# Fitting a nanobody to an FeS cluster biogenesis protein

The target is an FeS cluster biogenesis domain-containing protein from Francisellaceae. The site combines a lysine-rich helix, the loop that follows it and neighbouring strands.

Target sequence: MVEVFDPNNSILEVTVAAAKHFEKHLAKDSNNIGIYVGTKLMGCSGLAYDIDFVTQQPADTTVVDQQGLRFFVSNKSMNFLNGLRIDYVKHDFGLYKLEYTNPNESARCGCGESFTV

Starting nanobody: QWQLVESGGGLVQAGGSLRLSCTASGFTFSTYVTGWYRQTAGNEREWVALILSDGTPVYADSVKGRFTISRDNAKNTVYLQMNSLKPEDTAVYYCTALLFLAYRPAESYWGQGTPVTVSS

Here is the predicted structure of the unmutated complex.
Amino acid sequence: MVEVFDPNNSILEVTVAAAKHFEKHLAKDSNNIGIYVGTKLMGCSGLAYDIDFVTQQPADTTVVDQQGLRFFVSNKSMNFLNGLRIDYVKHDFGLYKLEYTNPNESARCGCGESFTV
Amino acid sequence: QWQLVESGGGLVQAGGSLRLSCTASGFTFSTYVTGWYRQTAGNEREWVALILSDGTPVYADSVKGRFTISRDNAKNTVYLQMNSLKPEDTAVYYCTALLFLAYRPAESYWGQGTPVTVSS
């Protein structure tokens, strides 16, 4: 068995469940090549994770391979994103959502959609 | 040399059924996302139904409950059973195999397209 070695794999951990979710979304546009991971400003007075499916490598990103998929992690957000774990888990009333575990977060807003560093 | 060969399209009245087939030669479906996109005149191709690399079927909202996708690995063939057809299902249906592996360029394979016309 040959496993792809990626020296950047400590930057981002993606579970099998999250990877299956990402593959489904990648497949909705046959031109997609991978997943962008960054942060964006959120109206709750903080930051939120920015996940996007892309057809070419975005500027100023580092490539991280996880679960056989290619992730483009924002260099501008790298100090915060380094060590991020993405899972896809069952939440309230049986709904599945992406779950972000990141030791660099300080707090989340009451809505749960944004955080402070 | 690879090839995707589609069959089963045609003309059907609204409420009717069709079964599309797509057989791959020159490669196997094993690690690909396989299934169908469709295209109407003047629009981009849109996904319809796919089998993910782990065998999980997924459907566009517009066809859920009416279409069923399946794969026969021994025949290297994917099928789309289309029931309760509506005029808005009229399109050219394209078989596809998509690969999103990290260590090589993304790949897509396409069939020639099979026209489906649903008359009212």

All structures and binding outcomes here are computed predictions, not measurements. Residues are numbered sequentially along each chain, not by an antibody scheme. Each trial makes swaps in the parent, the best nanobody so far.

## 1. L52F+F100I+A102S

Problem: Does L52F+F100I+A102S improve on the starting design?

Solution: No, predicted binding is far worse. In the parent, Leu52 in CDR2 rests on target Lys24. In CDR3, Phe100 covers target Leu26, Ala27 and Asn32, while Ala102's backbone hydrogen-bonds to target Gly68 and Arg70. The variant has no reliable placement, so the responsible swap is unclear.

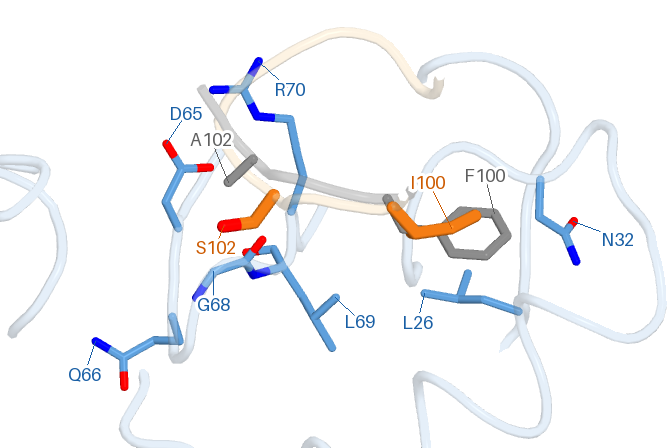
F100I+A102S on the parent's pose, with old side chains gray, new ones orange and target residues, including Leu26 and Gly68, blue. Dashes in these pictures mark polar contacts in a single prediction; a bond that most other predictions lack is treated as absent in the text.

## 2. D54L+A102Q

Problem: What does D54L+A102Q do to binding?

Solution: Predicted binding becomes much weaker, with no dependable pose. Leucine cannot form Asp54's salt bridge to target Lys20, and glutamine may crowd alanine's spot beside target Asp65 and Leu69.

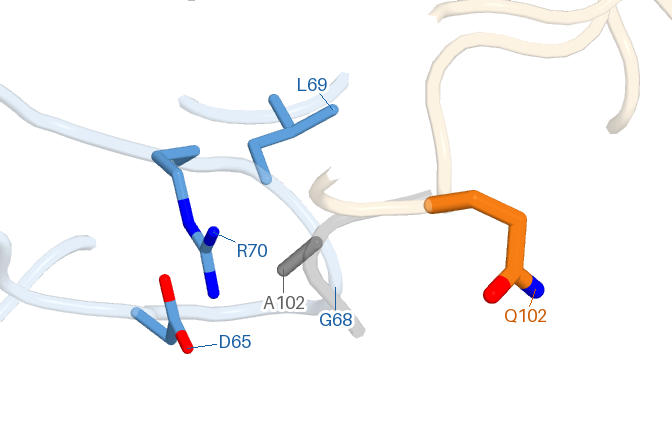
A102Q on the parent's pose, beside target Asp65, Gly68, Leu69 and Arg70.

## 3. L99R+A106P+S108V

Problem: Is the nanobody a worse binder after L99R+A106P+S108V?

Solution: No, it is predicted to bind better and becomes the parent. Ala106 only grazes target Ile33, whereas Pro106 packs against it and may also stiffen CDR3. Val108 brushes target Ser30, which binder Leu98 no longer touches. Position 99 has no lasting contact before or after. The three swaps share the credit.

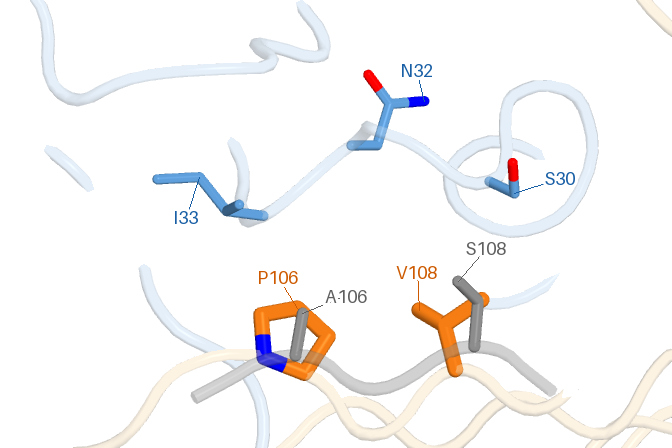
A106P+S108V near target Ser30, Asn32 and Ile33.

## 4. L52F+L101Y+Y103G

Problem: Is L52F+L101Y+Y103G an improvement on the new parent?

Solution: No, the prediction is a large step backward, without a settled pose. Glycine removes the side chain of Tyr103, now hydrogen-bonded to target Asp6, and may loosen CDR3. Phenylalanine also adds bulk by target Lys24, while Leu101 has only a glancing contact with target Gly68 to lose.

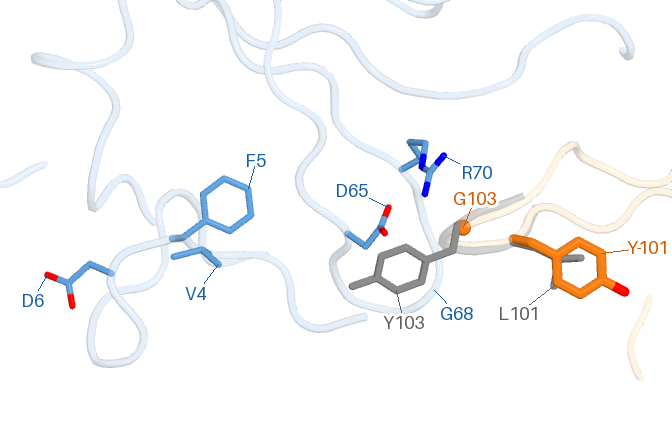
L101Y+Y103G near target Asp6, Asp65 and Gly68.

## 5. D54H+F100H+A102K

Problem: How does D54H+F100H+A102K affect binding?

Solution: Modelled binding weakens sharply, and no convincing complex emerges. The swaps remove the negative charge facing target Lys20, put a polar ring by target Leu26 and Ala27, and lengthen the small residue at 102. Any attraction between Lys102 and target Asp65 seems insufficient to compensate.

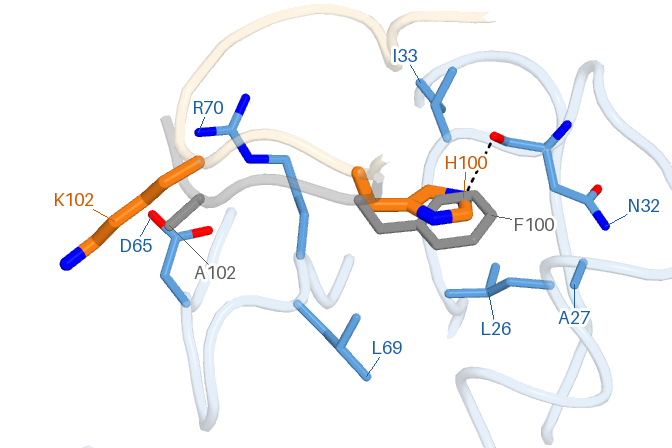
F100H+A102K near target Leu26, Ala27 and Asp65.

## 6. L52F+V108W

Problem: Does L52F+V108W leave the nanobody worse off?

Solution: Yes, it is predicted to bind far worse and cannot be placed reliably. Aromatic rings replace smaller side chains against target Lys24 and near target Ser30, so crowding is plausible at either spot.

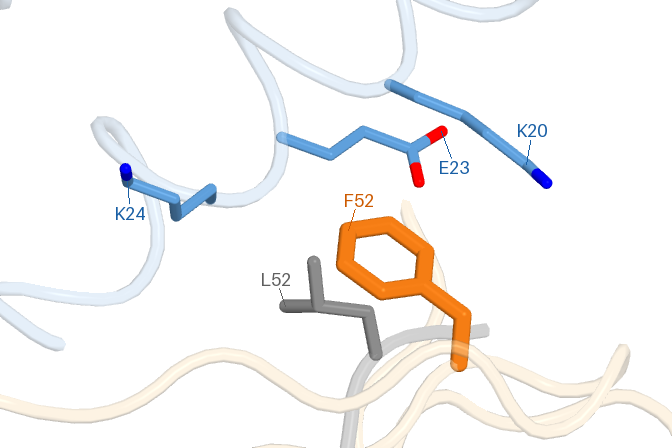
L52F beside target Lys20, Glu23 and Lys24.

## 7. F100H+L101N

Problem: Does F100H+L101N beat the parent?

Solution: No, predicted binding is roughly equal, and the parent stays. Phe100 lies against target Glu23, Leu26, Ala27 and Leu69. His100 keeps target Leu26, reaches Ile33 and hydrogen-bonds to the Asn32 backbone, perhaps offsetting the lost packing. Asn101, like leucine, only skims target Gly68.

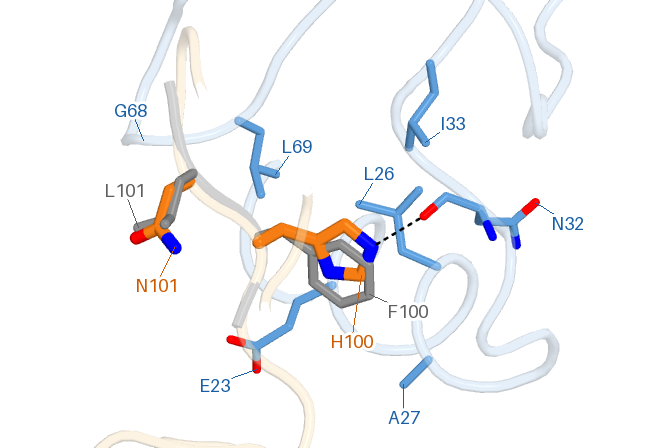
F100H+L101N near target Leu26, Asn32, Ile33 and Gly68.

## 8. F100T+A102T+R104E

Problem: What follows from F100T+A102T+R104E?

Solution: Computed binding is much weaker, with the pose unresolved. Threonine probably cannot span Phe100's patch on the target helix, yet may be too bulky at 102, beside target Asp65 and Gly68. Arg104 has no stable contact, so the effect of reversing its charge is unclear.

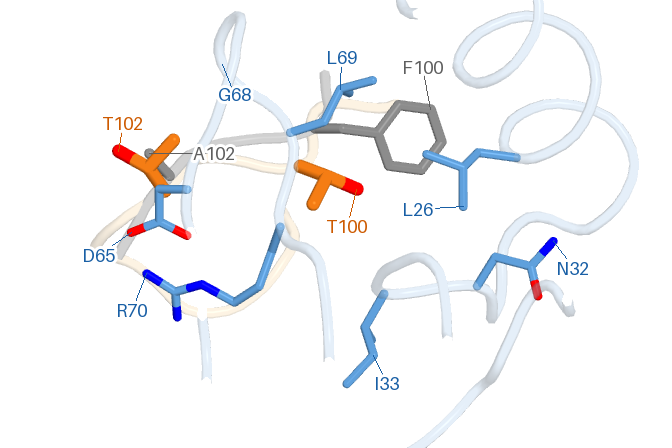
F100T+A102T near target Leu26, Asp65 and Gly68.

## 9. V33H+D54Y+V108Y

Problem: Is binding poorer after V33H+D54Y+V108Y?

Solution: Yes, far poorer in the prediction, with no trustworthy pose. Rings replace two compact valines, one in CDR1 against target Glu23 and one near target Ser30. Tyr54 also lacks the charge to pair with target Lys20.

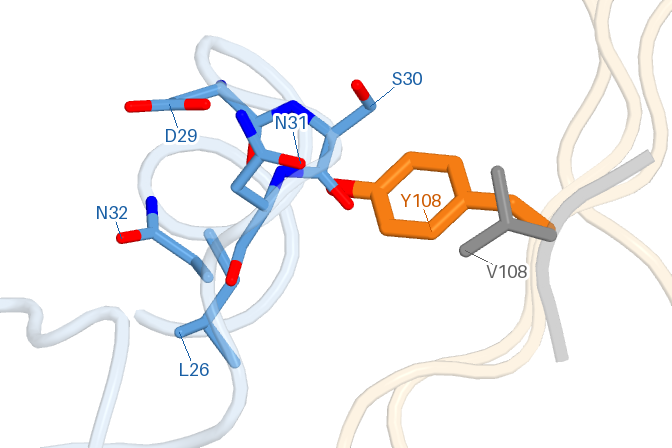
V108Y on the parent's pose, near target Asp29, Ser30 and Asn32.

## 10. V33I+D54I+Y103K

Problem: Is V33I+D54I+Y103K a step forward?

Solution: No, predicted binding falls steeply and the placement is uncertain. Ile33 adds just one carbon near target Glu23, but Ile54 forfeits the salt bridge to target Lys20, and Lys103 replaces the tyrosine bonded to target Asp6. Any of these could contribute.

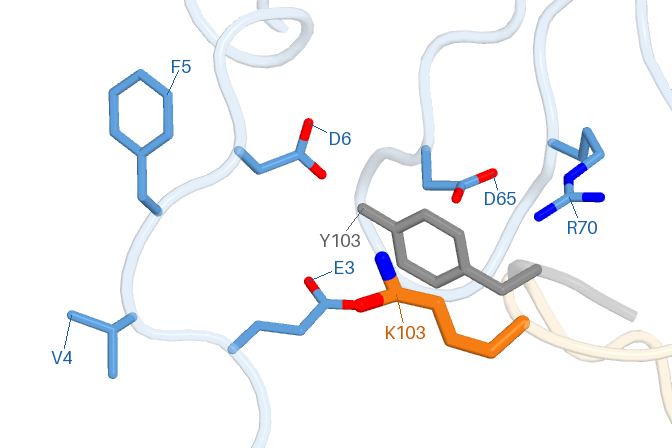
Y103K near target Val4, Asp6 and Asp65.

## 11. L52R+A102L

Problem: What is the consequence of L52R+A102L?

Solution: Predicted binding becomes much weaker, and the nanobody sits differently. Arg52 leaves target Lys24 to hydrogen-bond with target Asn82 and the Ser10 backbone, while Leu102 meets target Glu105. Charge repulsion from the helix's lysines, or crowding at 102, may disfavor the original site.

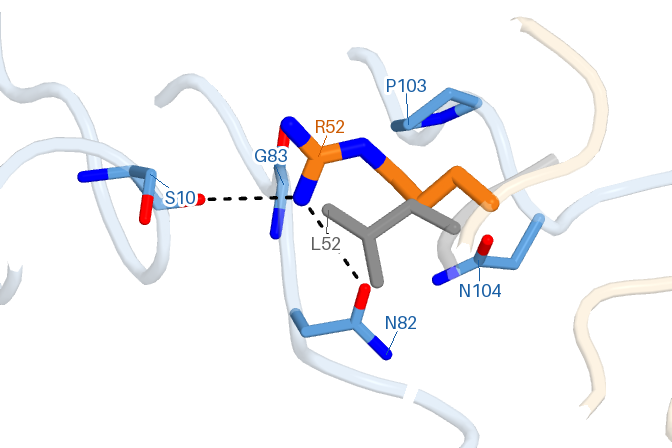
L52R near target Ser10, Asn82 and Gly83, with the parent laid onto the new pose.

## 12. L101Y+Y103H

Problem: Does L101Y+Y103H make a worse binder?

Solution: No, it is predicted to bind far better and becomes the parent. Position 103 trades its hydrogen bond to target Asp6 for packing against target Asp65. Tyr101 lightly touches target Ile33, Leu69 and Arg70 as well as Gly68, and binder Arg104 gains a backbone hydrogen bond to target Arg70. Together, the swaps seem to seat CDR3 better against the strands.

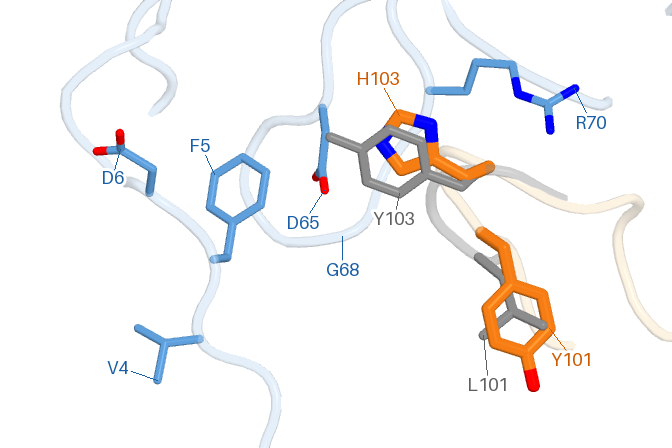
L101Y+Y103H near target Asp6, Asp65, Gly68 and Arg70.

## 13. D54E+F100L

Problem: Does D54E+F100L improve on this parent?

Solution: No, it is a large predicted setback, with no clear pose. Glutamate keeps the charge but may be too long for the bridge to target Lys20. Leucine stays hydrophobic but offers target Leu26 and Ala27 no flat ring. Similar chemistry does not guarantee a similar fit.

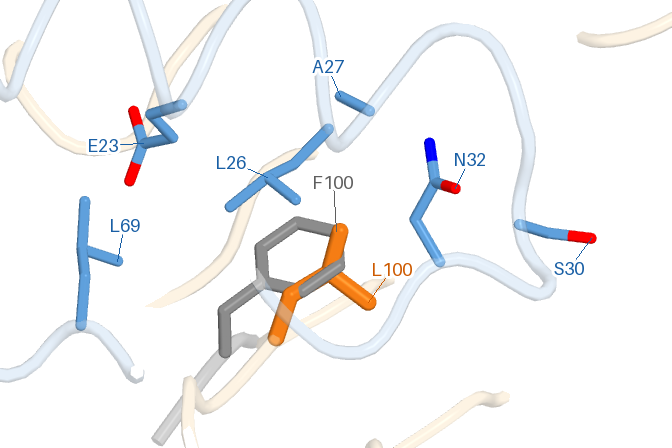
F100L on the parent's pose, near target Leu26, Ala27 and Ser30.

## 14. S53T+L98E+H103T

Problem: How does binding respond to S53T+L98E+H103T?

Solution: It is predicted to weaken greatly, leaving the pose in doubt. An added methyl may disturb Ser53's hydrogen bonds to target Glu23. Glu98 brings charge to a nonpolar contact with target Ala27, and Thr103 lacks the ring resting on target Asp65.

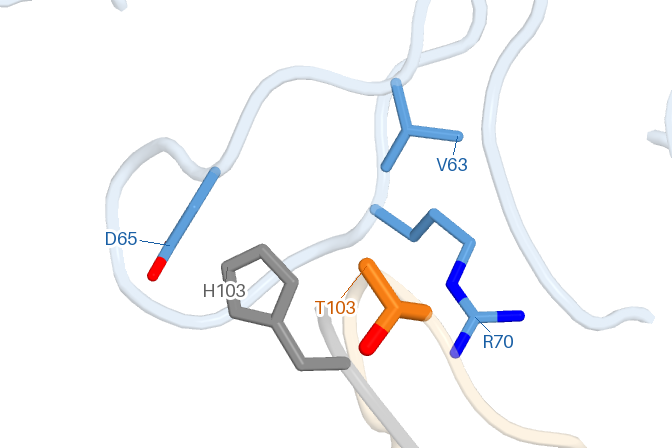
H103T on the parent's pose, near target Val63, Asp65 and Arg70.

## 15. T31G+L52T+Y101G

Problem: Is T31G+L52T+Y101G worse than the parent?

Solution: Yes, modelled binding is far worse. Thr52 still meets target Lys24, but binder Ser53 loses its hydrogen bonds to target Glu23, and Asp54 its packing against target Lys20. Gly101 merely grazes target Gly68, and position 31 still lacks a steady partner. New packing elsewhere, including Leu50 on target Lys28, apparently cannot make up the difference.

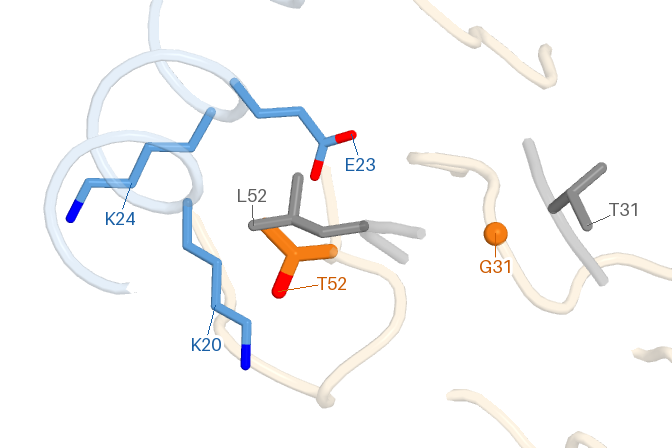
T31G+L52T with target Lys20, Glu23 and Lys24.

## 16. L50N+F100L

Problem: Is L50N+F100L an advance?

Solution: No, predicted binding is far weaker, with no firm placement. Leu50 and Phe100 both cover target Ala27, whose methyl group is probably less well served by a polar amide and a smaller hydrophobic side chain.

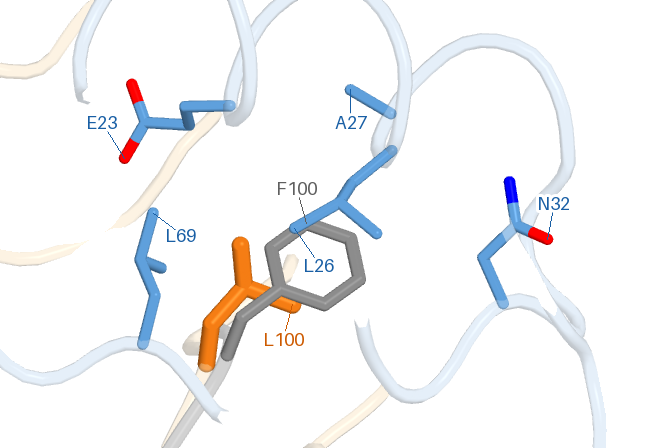
F100L on the parent's pose, beside target Leu26, Ala27 and Leu69.

## 17. Y101E+H103Y+P106L

Problem: What effect does Y101E+H103Y+P106L have?

Solution: Expected binding drops sharply, and no pose is dependable. Glu101 brings negative charge to a loop facing target Asp65, tyrosine replaces the histidine packed there, and Leu106 gives up proline's rigidity at target Ile33. Earlier parents hold a pose with Tyr103, so it is unlikely to be the whole explanation.

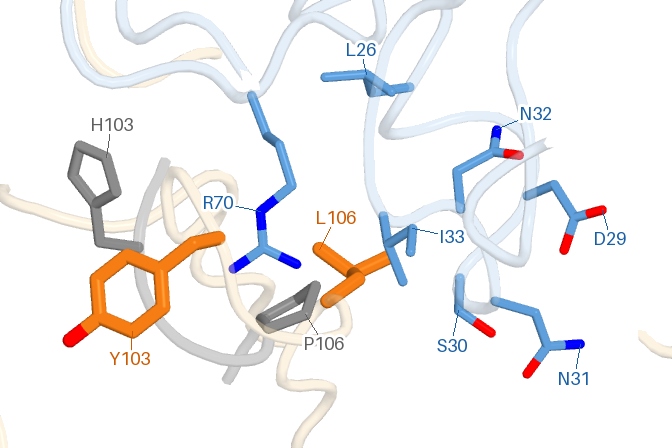
H103Y+P106L on the parent's pose, near target Asn32, Ile33 and Arg70.

## 18. L52F+H103R

Problem: Does the nanobody bind worse after L52F+H103R?

Solution: Yes, it is predicted to bind far worse. Arg103 gains a salt bridge to target Asp65, and Phe52 spreads from target Lys24 onto Glu23 and Ala27. However, the pose shifts: binder Val33 leaves target Glu23 and Ala27, and Ser53 loses its backbone hydrogen bond to that glutamate. The local gains seem to cost the surrounding fit.

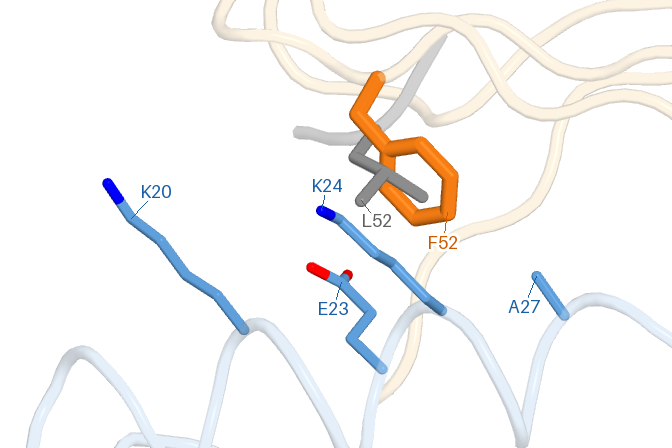
L52F beside target Lys20, Glu23, Lys24 and Ala27.

## What this target wants

The best design comes from trial 12. It carries L99R+L101Y+Y103H+A106P+S108V and is predicted to bind far better than the start.

Final nanobody: QWQLVESGGGLVQAGGSLRLSCTASGFTFSTYVTGWYRQTAGNEREWVALILSDGTPVYADSVKGRFTISRDNAKNTVYLQMNSLKPEDTAVYYCTALRFYAHRPPEVYWGQGTPVTVSS

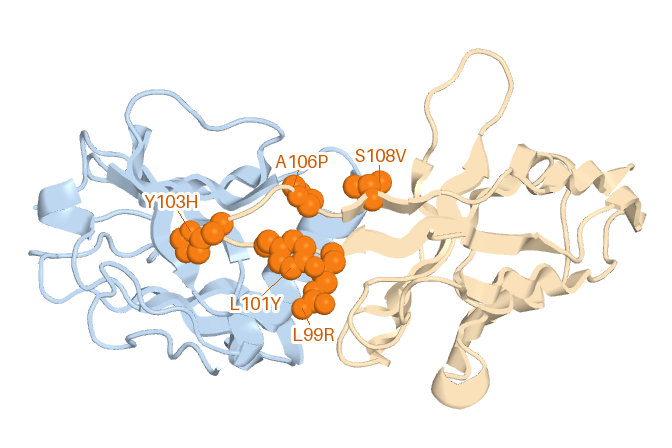
The final complex, with the target pale blue, the binder pale orange and side chains that differ from the start as orange spheres.

Every trial combines swaps, so preferences at single positions are inferences. Along the target helix, the predictions favor the original residues: a short acid, Asp54, for target Lys20; compact Val33 and hydrogen-bonding Ser53 for Glu23; aliphatic Leu52 and Val58 for Lys24; and hydrophobic Leu50, Leu98 and Phe100 around Ala27. Histidine at 100 appears tolerable alongside Asn101. The framework aromatics Tyr37, Trp47 and Trp110, never swapped, hold the helix end and the following loop.

Against the strands, the predictions favor a small Ala102, whose backbone bonds to target Gly68 and Arg70. They also favor Tyr101 together with His103, which rests on target Asp65, and Pro106 on target Ile33, accompanied by Arg99 and Val108.

They disfavor every tested combination that replaces Leu52 or Asp54 or enlarges Ala102, and they suggest avoiding new contacts that come at the expense of the hydrogen bonds to target Glu23.